User: How can a binder hold on to a helical surface where greasy side chains lie among charged ones, covering the former without stranding the latter away from water? The target is the CRISPR type III-B/RAMP module-associated protein Cmr5 from Tistrella, and the binder is a nanobody.

Target sequence: MTTTPSLDMLRAKHAYEAVKTVTGAQLVDYKRAARQMPARVLTNGIGQALAMLMRDGADQAKPDEASKLLCCHLTRWLTDGATPHPFRLAAGEALIEQLIAGNQELFVWMQRETLAYLGWLKTFAEAGISAGEGGADEGK

Starting nanobody: QLQLVESGGGLVQAGGSMRLSCAASGSIADYFVGWHRQAPGKQRELVAAIYLELTLYDDSVKGRFTISRDNTKNTVYLQMNSLKVEDTAVYYCARPASPFSSTFYWGQGTQVTVSS

A model of the two together, with the target as the first chain:
Amino acid sequence: MTTTPSLDMLRAKHAYEAVKTVTGAQLVDYKRAARQMPARVLTNGIGQALAMLMRDGADQAKPDEASKLLCCHLTRWLTDGATPHPFRLAAGEALIEQLIAGNQELFVWMQRETLAYLGWLKTFAEAGISAGEGGADEGK
Amino acid sequence: QLQLVESGGGLVQAGGSMRLSCAASGSIADYFVGWHRQAPGKQRELVAAIYLELTLYDDSVKGRFTISRDNTKNTVYLQMNSLKVEDTAVYYCARPASPFSSTFYWGQGTQVTVSS
Repeated sequence: MTTTPSLDMLRAKHAYEAVKTVTGAQLVDYKRAARQMPARVLTNGIGQALAMLMRDGADQAKPDEASKLLCCHLTRWLTDGATPHPFRLAAGEALIEQLIAGNQELFVWMQRETLAYLGWLKTFAEAGISAGEGGADEGK
Repeated sequence: QLQLVESGGGLVQAGGSMRLSCAASGSIADYFVGWHRQAPGKQRELVAAIYLELTLYDDSVKGRFTISRDNTKNTVYLQMNSLKVEDTAVYYCARPASPFSSTFYWGQGTQVTVSS
């Protein structure tokens, strides 16, 4: 390659660094969440899918750490200021509010971009990238 | 159906070098291709990957291993330098069956043994 990384190369690099933060102990559940999320997005739309992920990650009695990590990774990509995204969005719970208040163009972009980025998160999680701590032994 | 065939493994003394090759029966140019390894009693782990001009390395091999490819030969290489006993494993190359697939095409593996 001679000069400029493609957007898809930027997604891949960002996703690789994100999955590296997942410990070996968390990897099994993270893979499950990443596998399920595309169907949730396509069935329920990106707004509801993200809200469900945020709710599961912040659950009072048993926070789902995989949902929390996945939500963090998705929202960091969608709000990344170094990438020339067509929208500048605030992270956190405000992300859903901005989607609801926004137009169809924002909704379509966020959904398409989330699915593309999830493809890379899933690819790297399936490849067995992890932080290495805690041992990702499959006891199932 | 894509076939991947690894070669170049063998016995090498610690500190030595070795080059692995992965020959594909079809195109790899637009696909993520990874080198993985599985040591005895351990889970298989991604060691290095290449996608277009992007190369990625596990921290344990960064600076010692170099992934490259020749698209005209549908071949991916792993140059391994400064080998350690801990690098002993079966090395596999793999490519997703399709973009975003959870299913990978895997090679048969090539044994790399590093002796002290």

Advisor: It has to match both shape and polarity, replacing displaced water with close packing, hydrogen bonds or opposite charges. Here, both the structures and the changes in binding are computed, not measured. Numbering is sequential along each chain and follows no antibody scheme.

User: Would you expect p.Phe32Leu, in the nanobody's CDR1, to destabilise the complex?

Advisor: Yes, the complex is likely destabilised. Binder Phe32 rests against target Trp120, Thr123 and Phe124, whereas the leucine variant has no reliable predicted placement. In this background, the broad aromatic ring may supply packing that leucine cannot. The start remains the best design so far.

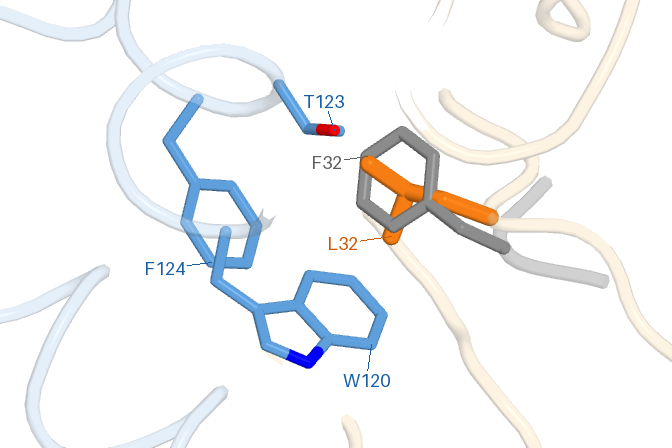
The p.Phe32Leu site, with the old side chain in gray, the new one in orange, and target Trp120, Thr123 and Phe124 in blue. Each close-up shows one of several predicted models, with close polar atoms joined by dashes; the discussion ignores those that don't recur across predictions.

User: Is p.Ser102Tyr, in CDR3, a favourable change for binding?

Advisor: No, it is predicted to be unfavourable and is dropped. Binder Ser102 lies against target Glu126. A bulky phenol may not fit where the small serine does, although the variant's contacts are too uncertain to confirm this.

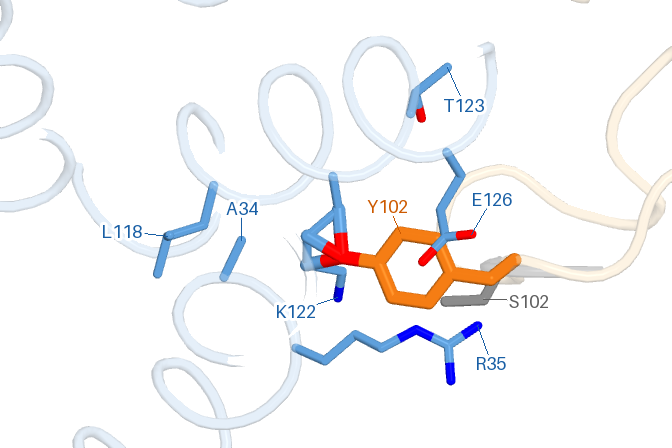
The p.Ser102Tyr site near target Arg35, Lys122, Thr123 and Glu126.

User: In which direction do p.Leu52Arg in CDR2 and p.Phe100Trp in CDR3 together push binding?

Advisor: Downward, by prediction, so neither is kept. Binder Leu52 touches target Met9, while binder Phe100 covers target Gly119 and Trp120 and makes a backbone hydrogen bond to Lys122. The double variant cannot be placed with confidence. The new charge, the larger ring or both could be responsible.

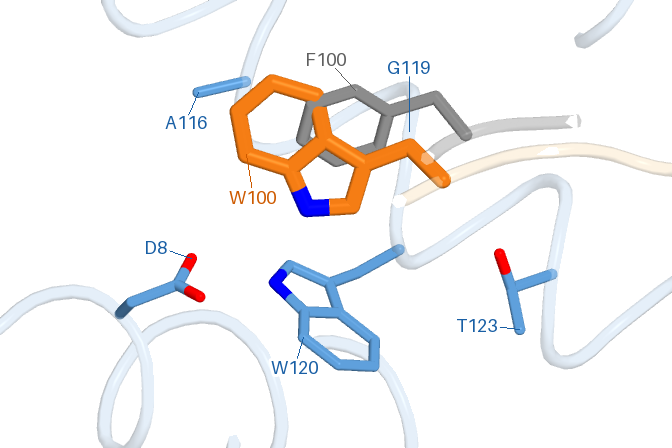
The p.Phe100Trp site with target Ala116, Gly119 and Trp120.

User: Does p.Leu56Met, in CDR2, leave binding intact?

Advisor: No, it likely impairs binding, and leucine stays. Binder Leu56 nestles against target Tyr16 and Phe124, but no clear arrangement emerges with methionine. Both are hydrophobic, so leucine's branched, less flexible shape may be what suits these rings.

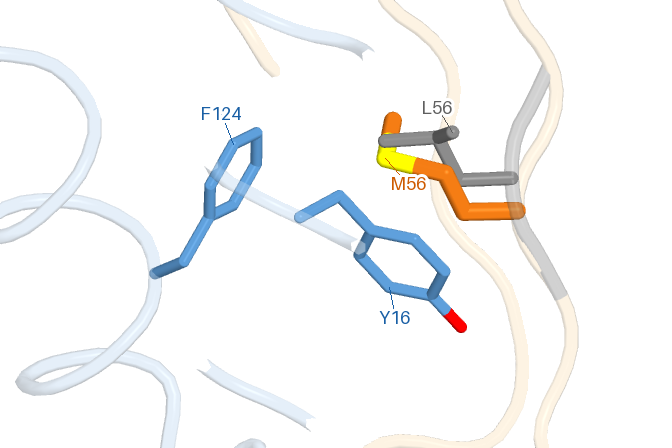
The p.Leu56Met site beside target Tyr16 and Phe124.

User: Would p.Phe104Arg, in CDR3, destabilise the complex?

Advisor: Yes, a less stable complex is predicted, so the mutation is set aside. Binder Phe104 only grazes target Thr123 and Glu126. Arginine could in principle pair with that glutamate, but the model offers no dependable structure to support such a bridge.

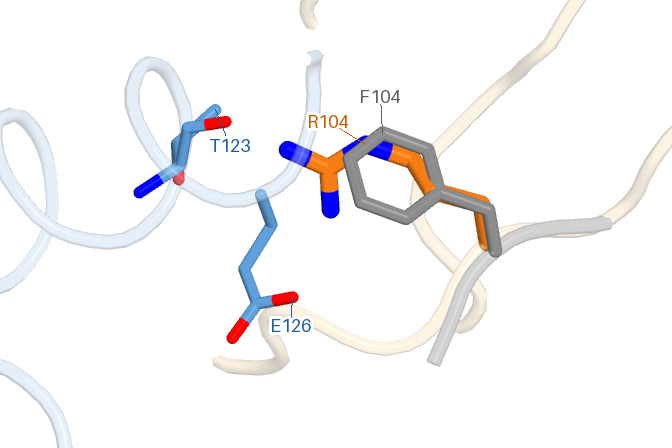
The p.Phe104Arg variant laid onto the earlier design's pose, with target Thr123 and Glu126.

User: Could you say whether p.Tyr51Arg, in CDR2, is favourable?

Advisor: It is computed to be unfavourable, and tyrosine is retained. Binder Tyr51 hydrogen bonds to target Asp8 and presses against Asp8, Met9 and Trp120. Where arginine would sit is unresolved. Its charge complements aspartate, but perhaps cannot make up for the ring's fit.

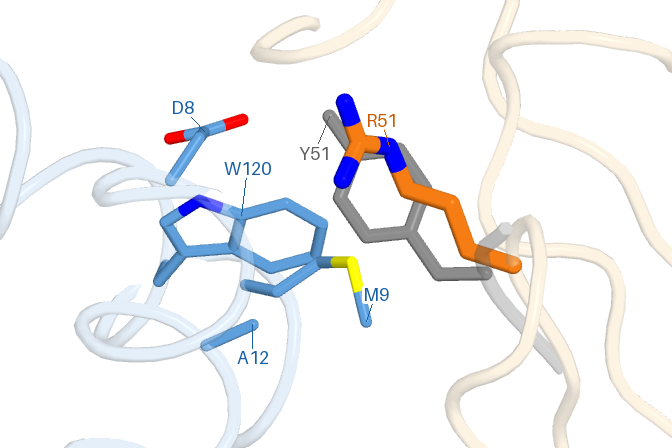
The p.Tyr51Arg variant laid onto the earlier design's pose, with target Asp8, Met9, Ala12 and Trp120.

User: Which way does p.Tyr57Trp, in CDR2, push binding?

Advisor: Downward in the model, so it is not carried forward. Binder Tyr57 makes a backbone hydrogen bond to target Tyr16, and the variant has no trustworthy bound geometry. Tryptophan has the same backbone, so that contact does not explain the loss.

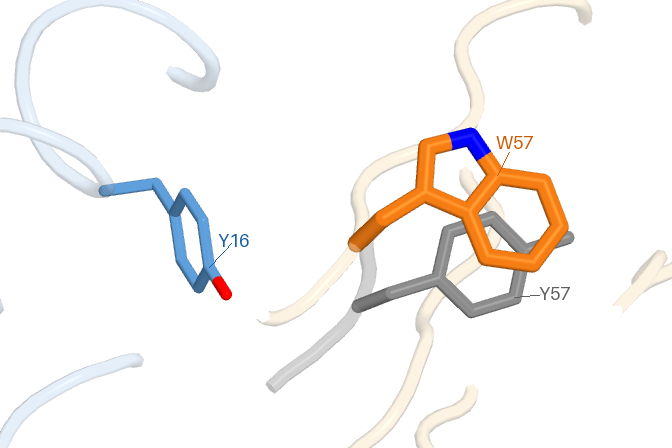
The p.Tyr57Trp site beside target Tyr16.

User: Does p.Tyr51Ile leave binding intact?

Advisor: No, it is expected to impair binding and is discarded. Its interface is uncertain, but isoleucine has neither a hydroxyl for target Asp8 nor a flat ring for Met9 and Trp120. Hydrophobicity alone seems insufficient here.

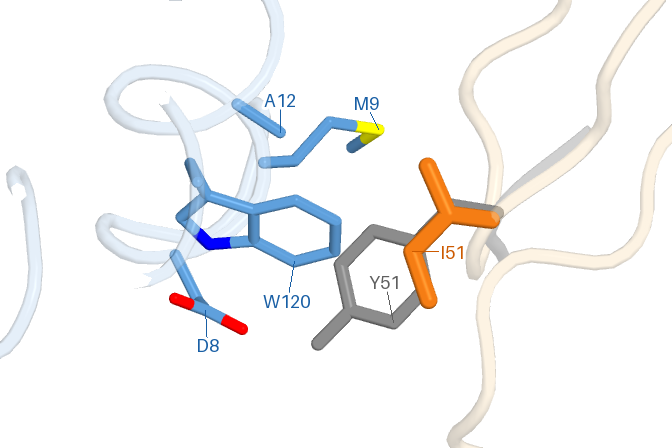
The p.Tyr51Ile site among target Asp8, Met9, Ala12 and Trp120.

User: Would you expect p.Tyr57Phe to destabilise the complex?

Advisor: No, stability likely stays about the same. Binder Phe57 keeps the backbone hydrogen bond to target Tyr16, although binder Leu46, in the framework, loses its contact with target Ala127. The hydroxyl at binder position 57 appears dispensable, even though the larger tryptophan is poorly tolerated. Without a gain, the start is still the best design so far.

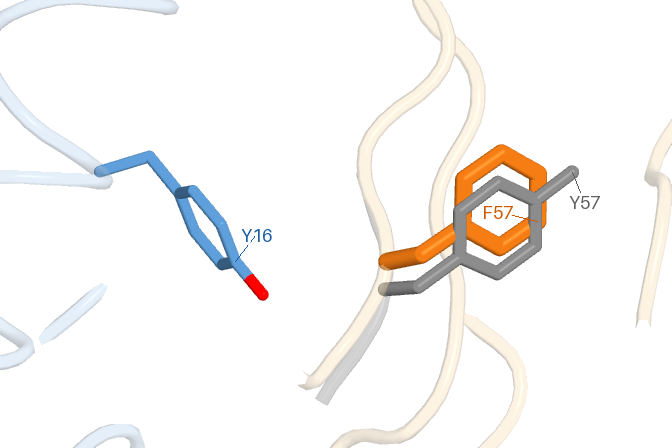
The p.Tyr57Phe site beside target Tyr16.

User: Is combining p.Tyr51Ile with p.Phe104His favourable?

Advisor: No, the pair is predicted to be unfavourable, and neither is adopted. It removes the tyrosine that bonds to target Asp8 and puts a smaller, more polar ring at the position near target Thr123, leaving no convincing bound model. The isoleucine is already harmful alone, so this step says little about histidine.

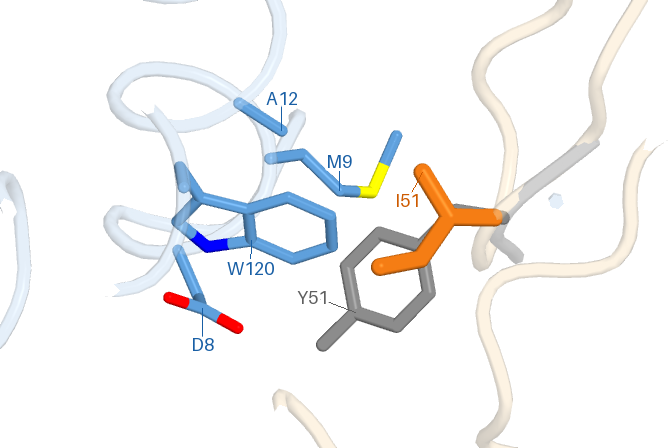
The p.Tyr51Ile site, with the variant laid onto the earlier design's pose, near target Asp8, Met9 and Trp120.

User: In which direction does p.Phe104Trp push binding?

Advisor: Upward, by a large predicted margin, making this the best design so far. Where phenylalanine only brushes the surface, binder Trp104 settles onto target Thr123 and Ala127. Nearby, binder Ser102 trades simple contact with target Glu126 for hydrogen bonds to Lys122 and Glu126. The larger indole plausibly closes a gap and positions CDR3 for those bonds.

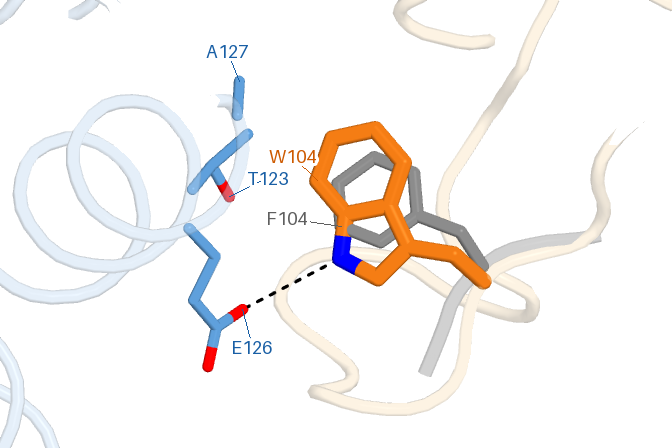
The p.Phe104Trp site with target Thr123, Glu126 and Ala127.

User: With Trp104 in place, do p.Leu56Phe and p.Phe100Asn together leave binding intact?

Advisor: No, they are predicted to impair it severely, and both are dropped. No credible arrangement replaces the packing of binder Leu56 on target Tyr16 and Phe124, or of binder Phe100 on target Gly119 and Trp120. Phenylalanine might crowd the first patch and polar asparagine might cover the second poorly, but their effects cannot be separated.

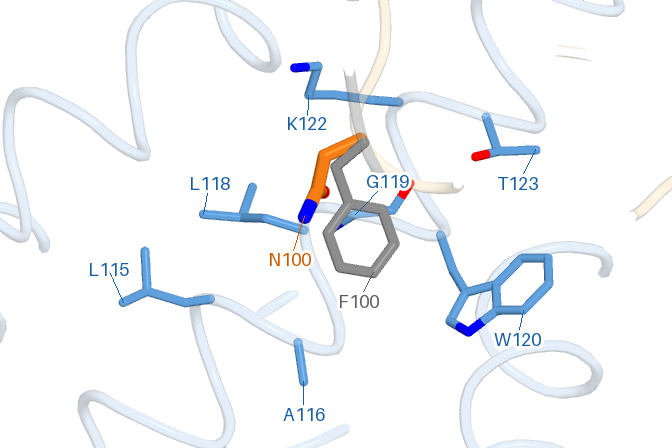
The p.Phe100Asn site with target Ala116, Gly119, Trp120 and Lys122.

User: Would p.Phe100Met destabilise the complex?

Advisor: Yes, likely by a great deal, so binder Phe100 stays. The model cannot settle how this variant sits. Target Gly119 has no side chain, leaving a shallow patch beside Trp120 that probably suits a rigid, flat ring better than a flexible chain.

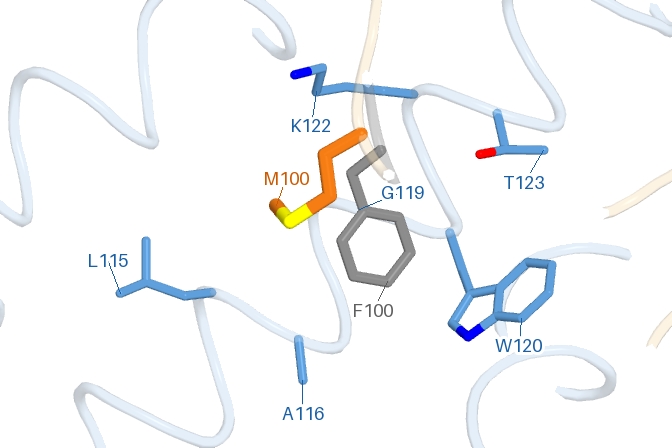
The p.Phe100Met site with target Ala116, Gly119, Trp120 and Lys122.

User: Is p.Phe32Leu together with p.Ser98Gly, in CDR3, a favourable change?

Advisor: Yes, it is predicted to be favourable, and both join Trp104 in the best design so far. Binder Leu32 still meets target Trp120 and Phe124 but gives up Thr123. Binder position 98 has no consistent target contact as serine or glycine, so the contacts do not explain the gain.

The same leucine is unfavourable in the starting design. Glycine may let CDR3 adjust around it, or Trp104 may change what position 32 needs. Neither mutation in this step can take the credit alone.

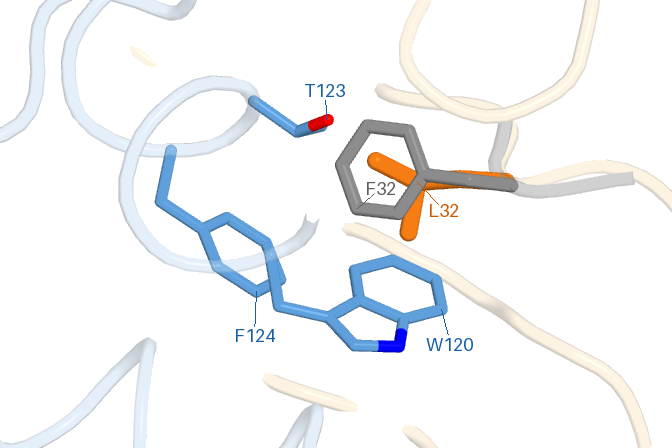
The p.Phe32Leu site with target Trp120, Thr123 and Phe124.

User: Which way does p.Tyr51Asn push binding?

Advisor: Sharply downward, according to the prediction, so tyrosine is kept. The new contacts cannot be read reliably. Asparagine can form hydrogen bonds, but is probably too small to engage target Asp8 while covering Met9 and Trp120. Like arginine and isoleucine, it offers only part of tyrosine's chemistry.

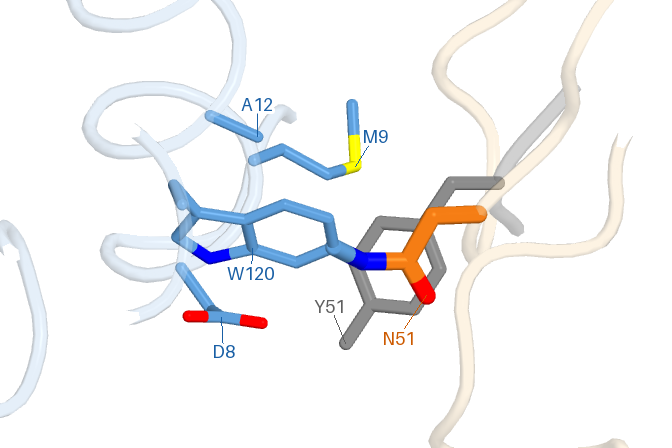
The p.Tyr51Asn site among target Asp8, Met9, Ala12 and Trp120.

User: Does p.Pro99Arg, in CDR3, leave binding intact?

Advisor: Yes, and it improves predicted binding, so it is carried forward. Binder Pro99 has no lasting contact with the target, whereas Arg99 forms a salt bridge with target Asp8. It also approaches the positive target Arg11, but the attraction appears to outweigh that repulsion. Removing proline's backbone constraint may contribute too.

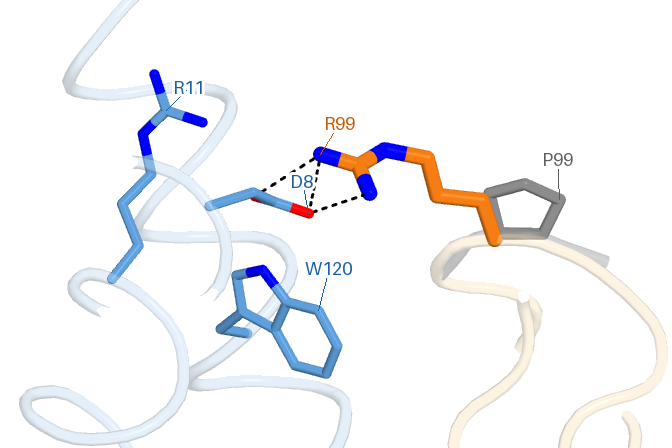
The p.Pro99Arg site with target Asp8, Arg11 and Trp120.

User: Which design ranks highest overall?

Advisor: The one carrying p.Phe32Leu, p.Ser98Gly, p.Pro99Arg and p.Phe104Trp. It is predicted to bind far better than the start, with a confidently modelled interface.

Its sequence is: QLQLVESGGGLVQAGGSMRLSCAASGSIADYLVGWHRQAPGKQRELVAAIYLELTLYDDSVKGRFTISRDNTKNTVYLQMNSLKVEDTAVYYCARPAGRFSSTWYWGQGTQVTVSS

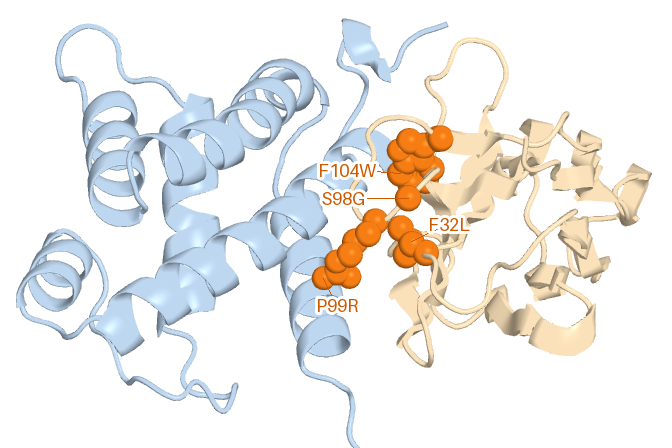
The whole final complex, with the target in pale blue, the binder in pale orange, and side chains that differ from the start as orange spheres.

User: What does this target want from a binder?

Advisor: The predictions favour closely fitted hydrophobic packing on its helices, supported by polar partners. Three binder aromatics stand out. Tyr51 bonds to target Asp8 while covering Met9 and Trp120, Phe100 lies over target Ala116, Gly119 and Trp120, and Trp104 reaches target Thr123 and Ala127. Binder leucines 46, 52, 54 and 56 extend the packing, as does Leu32, which is favoured only in the company of Gly98 and Trp104.

For polar contacts, the favoured design pairs binder Arg99 with target Asp8, binder Asp59 with target Lys20, and the small binder Ser102 with target Lys122 and Glu126. Binder position 57 bonds through its backbone and accepts tyrosine or phenylalanine.

On the binder, the predictions argue against replacing the rings at 51 and 100 with non-aromatic side chains, and against methionine at 56, tryptophan at 57, tyrosine at 102 or arginine at 104. They favour added charge where it reaches a partner without sacrificing existing packing.